# Fitting a nanobody to the protease inhibitor Inh

The target is the protease inhibitor Inh from Burkholderiaceae, possibly a single domain of it: MKILKSIPLGCALIVFSHSVGAFSHSFNGEWDWRDAPISRTFSVDLKQHGRKLRGQYCAVAQNGNRVDCDDEENSNIEGDIDAAGQSATVSFSSFFGAKNGKAKIKMSDGRLIWHIIKNPTGGEFYAPSDAILDRH

The starting binder is a 118-residue nanobody: QVQLQESGGGLVQAGGSLRLSCTTSGFTSGIIELSWFRQAPGEEREFVGRIVKKFDRTRYADSVKGRFTISRDNAKNTFYLQMNSLKTEDTAVYYCAAYSKSSGYNYWGQGTQVTVSS

Residues are numbered sequentially along each chain, not by an antibody scheme. The target site spans several strands and their loops, with nonpolar Val60 and Val67 among acidic residues such as Asp32, Asp45, Asp70 and Asp71. The nanobody meets it with all three binding loops, CDR1 to CDR3, and a little framework.

Every complex here is a computed model, and every outcome is a prediction rather than a measurement. Each round makes one replacement in the template, the best binder so far, and only improvements carry forward.

## Round 1: F55Y

Binder Phe55, in CDR2, rests against target Glu30, Ser43 and His136. The predicted verdict on F55Y is a setback. The variant finds no reliable pose, so contacts cannot explain the result, though the added hydroxyl may be awkward to bury.

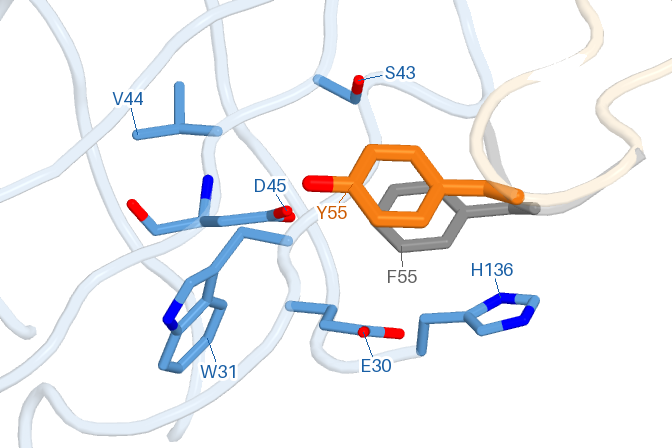
F55Y overlaid on the template's pose, with the old side chain gray, the new one orange, and target residues including Glu30, Ser43 and His136 blue. In every panel, a dashed line is a polar contact in that particular model; only those that persist from model to model count as bonds in the text.

## Round 2: R50D

Arg50 in CDR2 hydrogen-bonds to target Asn63 and the backbone of Ile38, Ser39 and Arg40, and touches Val60. In the predictions, R50D underperforms the template. No convincing pose emerges, and a short carboxylate probably cannot replace arginine's reach and hydrogen-bond donors.

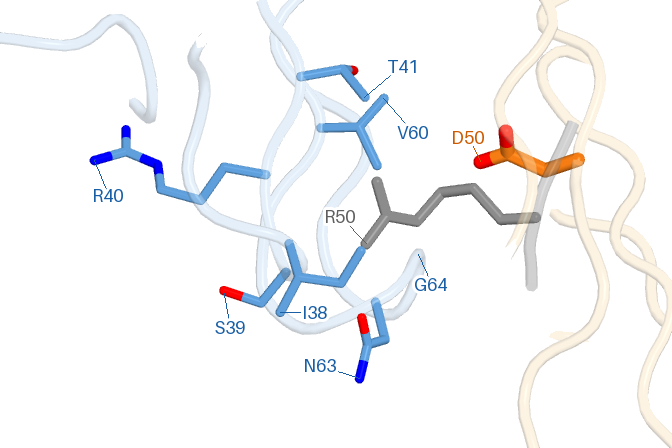
R50D beside target Ile38, Ser39, Arg40 and Val60.

## Round 3: K54I

Lys54 in CDR2 forms a salt bridge with target Asp45 and a hydrogen bond with Gln56. If the binder takes on K54I, its engagement is expected to be impaired. The resulting pose is uncertain, but losing a polar side chain among polar partners is a plausible cause.

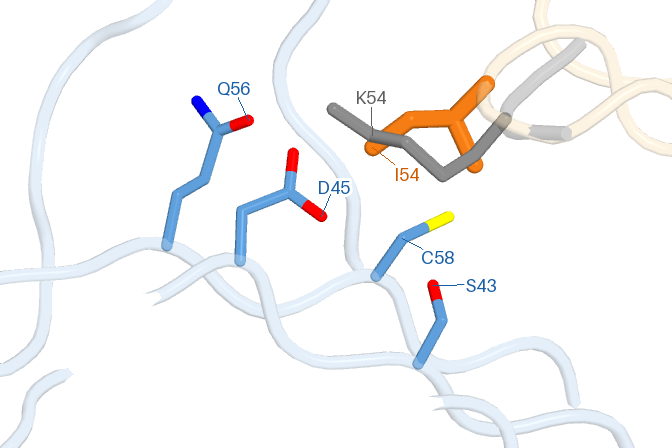
K54I overlaid on the template's pose, near target Asp45 and Gln56.

## Round 4: V52W

Val52, also in CDR2, sits against target Val60. The short version for V52W: worse predicted binding. The model cannot place this variant reliably, perhaps because tryptophan needs more room than the position offers.

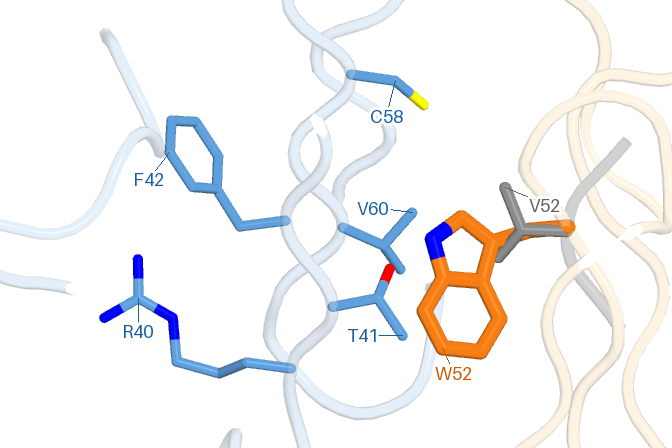
V52W overlaid on the template's pose, near target Cys58 and Val60.

## Round 5: F55I

This replacement swaps the binder ring facing target Glu30, Ser43 and His136 for a branched chain. In summary, F55I is a predicted setback. Without a dependable pose, we can only suspect that a broad, flat surface matters here.

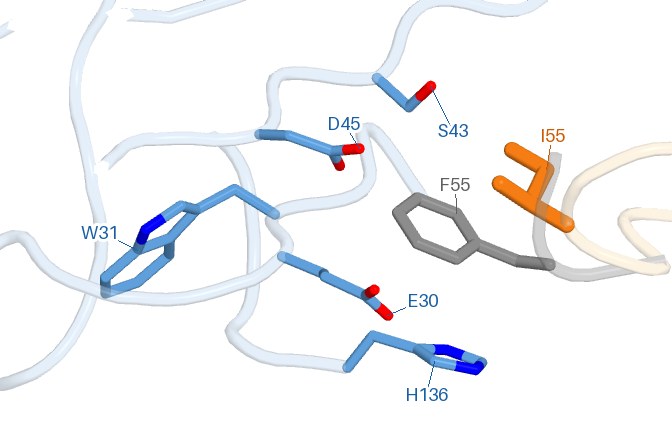
F55I overlaid on the template's pose, near target Glu30, Ser43 and His136.

## Round 6: Y99F

Tyr99 in CDR3 leans on target Val67, and Y99F removes its hydroxyl. The variant roughly matches the template in the predictions, so tyrosine stays. Phenylalanine keeps the Val67 contact, suggesting that the ring does the work.

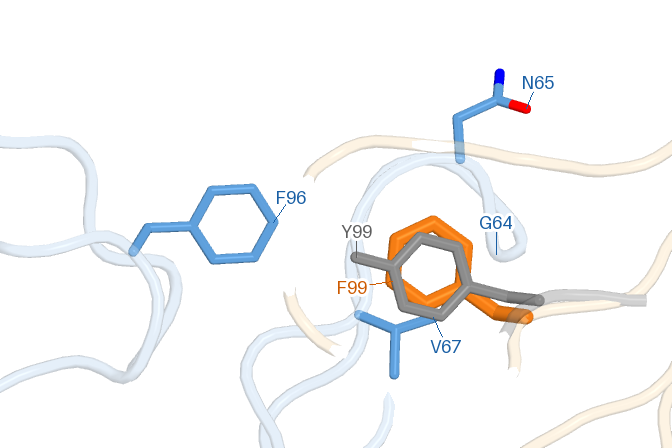
Y99F beside target Asn65, Val67 and Phe96.

## Round 7: E33L

Glu33 in CDR1 lies against target Val67. With E33L, the binder's engagement is predicted to be greatly enhanced, and this variant becomes the template.

Leucine touches target Val60 and Gly64 as well as Val67. It probably covers this nonpolar patch without the cost of pulling a charge out of water. The gain comes despite lost hydrogen bonds from binder Arg57 to target His136 and from binder Asn106 to target Asn65.

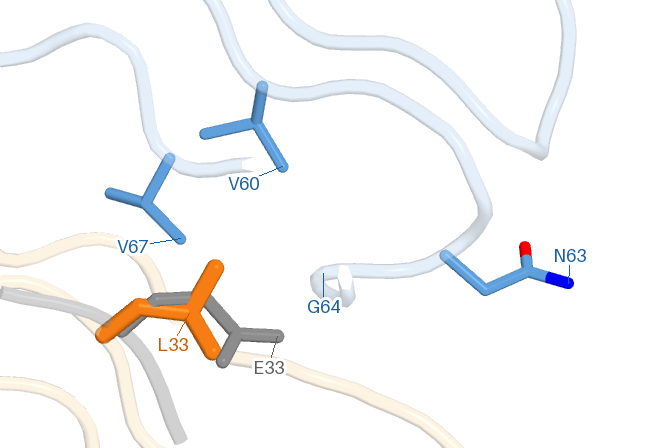
E33L beside target Val60, Gly64 and Val67.

## Round 8: S29E

Ser29 in CDR1 only grazes target Asp71. In short, S29E is predicted to bind less well. The new carboxylate sits close to that of Asp71, so repulsion is the likely reason.

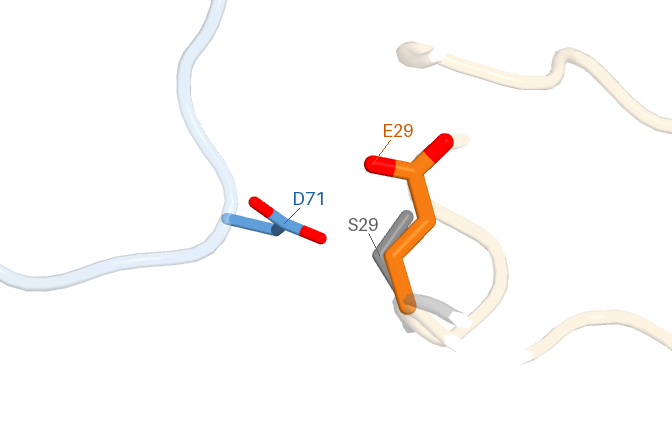
S29E beside target Asp71.

## Round 9: R50S

Binder Arg50 now hydrogen-bonds to target Thr41 and the backbone of Ile38 and Arg40, while touching Val60. The computed result for R50S is a setback.

Serine makes no lasting contact, and binder Leu33 loses target Val60 and Gly64. New contacts elsewhere, including a salt bridge from binder Lys54 to target Glu73, apparently cannot compensate. As with aspartate, the side chain seems too short for the job.

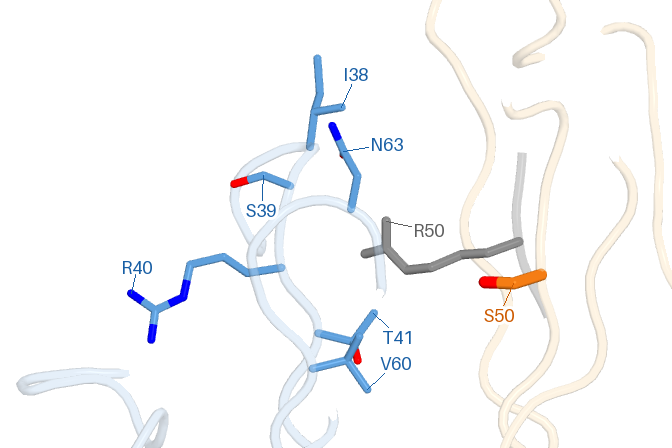
R50S beside target Ile38, Arg40, Thr41 and Val60.

## Round 10: I32L

Ile32 in CDR1 contacts target Val67, Cys69 and Asp71. I32L is predicted to outperform the template by a wide margin and carries forward.

Leucine touches Val67 and Asp71 but not Cys69. Binder Lys101 gains a salt bridge to target Asp71, and binder Arg57 takes over from Phe55 against target His136. Moving the side chain's branch point may let the loops settle better, although the contacts do not fully explain so large a gain.

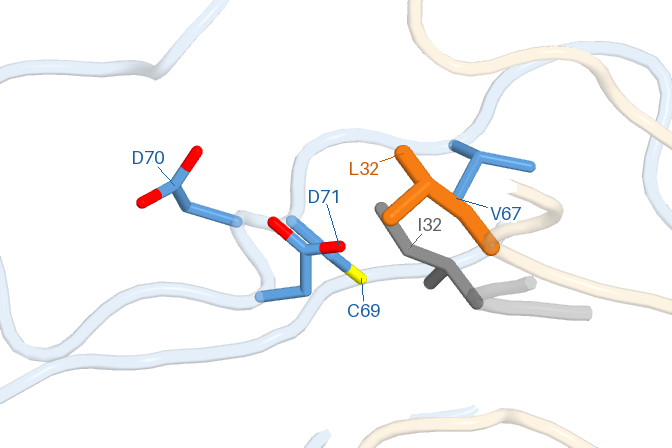
I32L beside target Val67, Cys69 and Asp71.

## Round 11: F55W

In this template, binder Phe55 meets target Glu30, Ser43 and Asp45. If the binder takes on F55W, its modelled engagement is enhanced, so the replacement is kept.

Tryptophan lies across two target strands, covering Ser43 to Asp45 and Gln56 to Cys58. Binder Val52 replaces Lys54 against target Cys58, while that lysine reaches target Asp71 and the Glu72 backbone. The wider ring system probably supplies coverage that neither tyrosine nor isoleucine can.

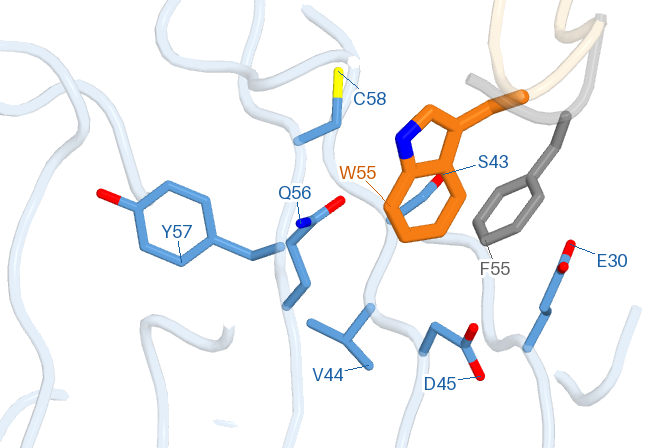
F55W beside target Ser43 to Asp45 and Gln56 to Cys58.

## Round 12: L33W

Binder Leu33 nestles against target Val60, Gly64 and Val67. The short version for L33W: far worse predicted binding. There is no trustworthy pose to inspect, but tryptophan may simply overfill the space.

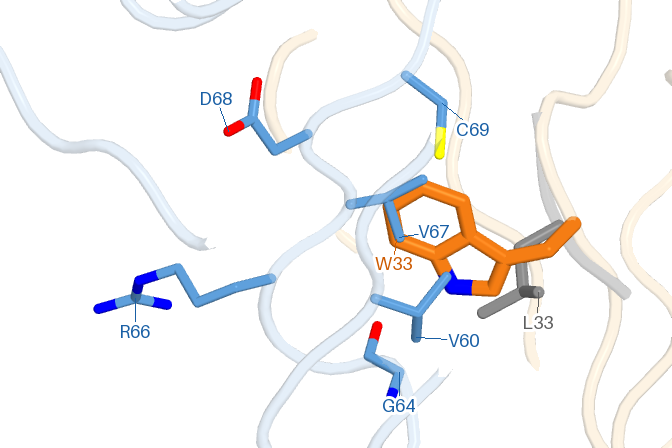
L33W overlaid on the template's pose, near target Val60, Gly64 and Val67.

## Round 13: L33D

Here a short acid replaces the same leucine over target Val60, Gly64 and Val67. L33D amounts to a predicted setback. Aspartate retains only Val67, and binder Arg50 loses its hydrogen bond to the target's Arg40 backbone. Like the original glutamate, it seems poorly matched to a nonpolar patch.

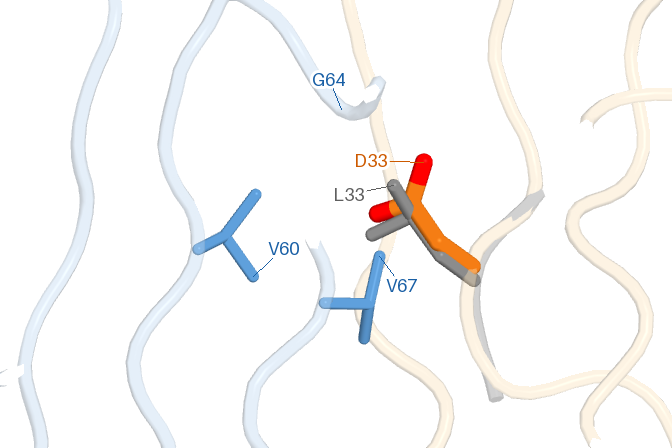
L33D beside target Val60, Gly64 and Val67.

## Round 14: L33Y

L33Y puts a phenol ring where binder Leu33 meets target Val60, Gly64 and Val67. Its predicted standing falls far below the template's.

Tyrosine keeps those partners and adds target Asn63. However, binder Arg50 loses its hydrogen bond to target Thr41 and its contact with Val60, and binder Val52 leaves target Cys58. The ring probably crowds its neighbours, so touching more of the target need not mean fitting better.

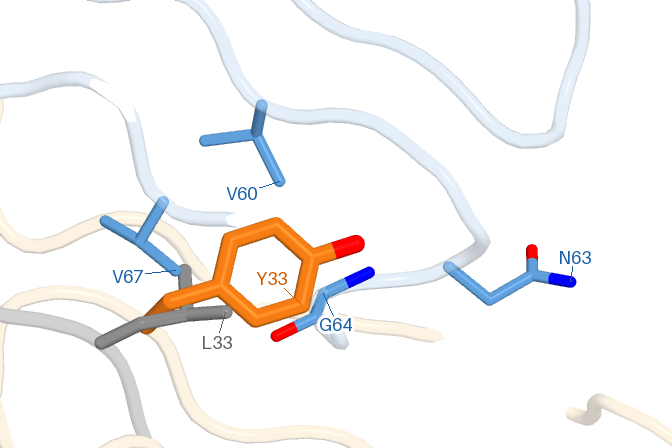
L33Y beside target Val60, Asn63, Gly64 and Val67.

## Round 15: Y99K

Binder Tyr99 still rests on target Val67. With Y99K, engagement is expected to be severely impaired. Lysine reaches target Asn65 and Val67, but binder Asn106 loses its hydrogen bond to the target's Gly64 backbone. A flexible, charged chain is probably a poor substitute for a ring beside valine.

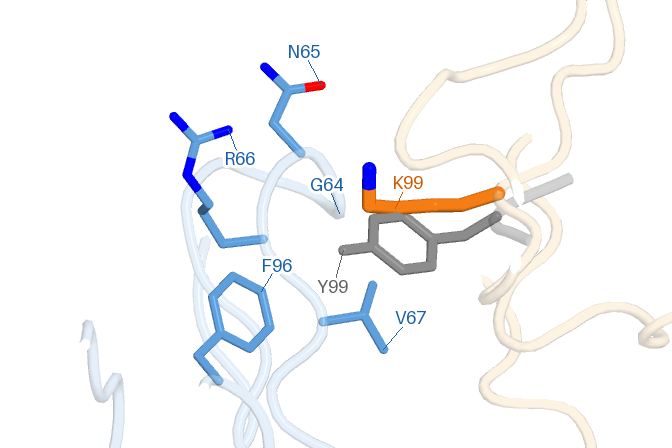
Y99K beside target Gly64, Asn65 and Val67.

## Round 16: S29K

This replacement adds a positive charge where binder Ser29 brushes target Asp71. In brief, S29K brings little predicted change, and serine stays. Lysine also hardly reaches Asp71, which may be why the opposite charges earn nothing.

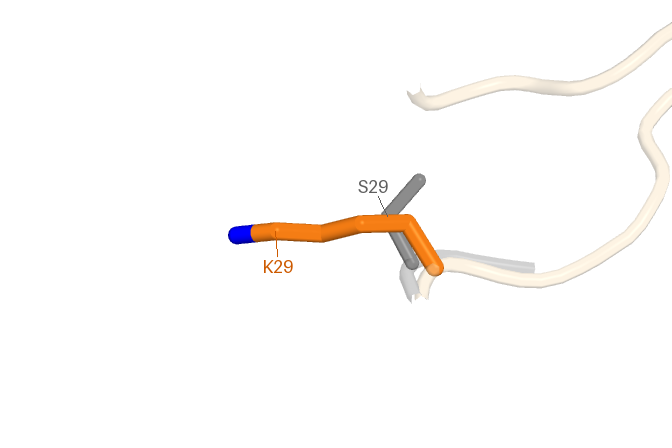
S29K, with no target residue close enough to draw.

## Round 17: K54H

Binder Lys54 now hydrogen-bonds to target Gln56 and the Glu72 backbone, touches Asp71 and forms a salt bridge with Glu73. The predicted verdict on K54H is a neutral change, leaving the template as it is. Histidine rests on Asp71 and bonds to its backbone, suggesting that another polar contact can stand in for lysine's.

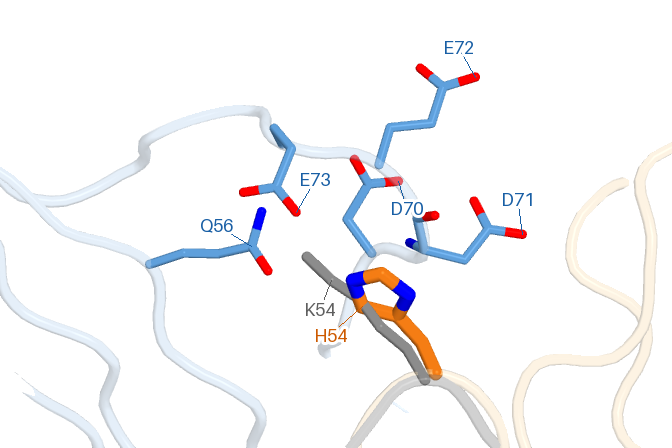
K54H beside target Gln56, Asp71, Glu72 and Glu73.

## Round 18: K54R

K54R keeps the binder's positive charge facing target Gln56, Asp71, Glu72 and Glu73. It is predicted to roughly match the template, so lysine stays. Arginine preserves those interactions apart from the Glu72 bond and apparently does much the same job.

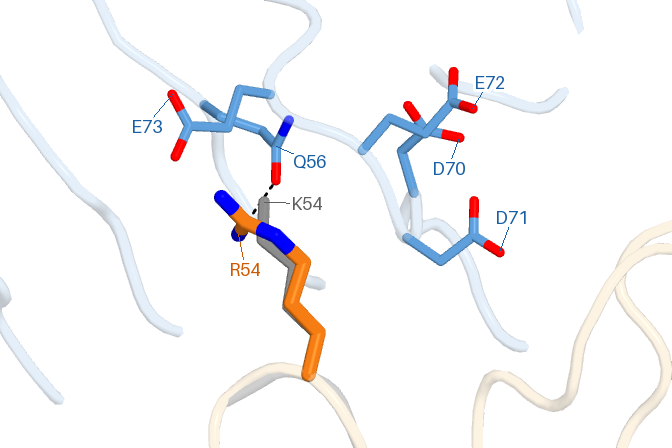
K54R beside target Gln56, Asp71, Glu72 and Glu73.

## What this target wants

The best design combines I32L, E33L and F55W. It has a confidently modelled interface and far better predicted binding than the start.

Its sequence is: QVQLQESGGGLVQAGGSLRLSCTTSGFTSGILLLSWFRQAPGEEREFVGRIVKKWDRTRYADSVKGRFTISRDNAKNTFYLQMNSLKTEDTAVYYCAAYSKSSGYNYWGQGTQVTVSS

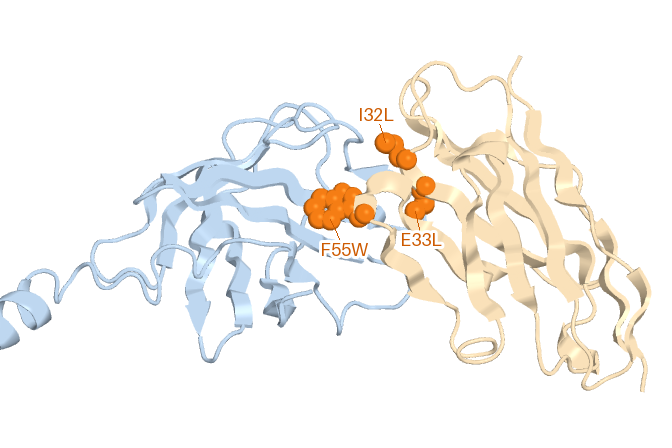
The final complex, with the target pale blue, the binder pale orange and the side chains changed by I32L, E33L and F55W as orange spheres.

The predictions favor well-fitted nonpolar side chains around target Val60 and Val67: leucine at binder positions 32 and 33, and tyrosine or phenylalanine at 99. At binder position 55, they favor tryptophan spread across the target's strands.

Among polar binder residues, they favor arginine at 50 to reach the target backbone, and accept lysine, arginine or histidine at 54. In the model, binder Arg57 and Lys101 also pair with target acids, and binder Arg59 bonds to the target backbone, though no replacement tests them.

In the binder, the predictions argue against acids or bulky rings at 33, short side chains at 50, tryptophan at 52, isoleucine at 54 or 55, tyrosine at 55, lysine at 99, and a negative charge at 29 beside target Asp71.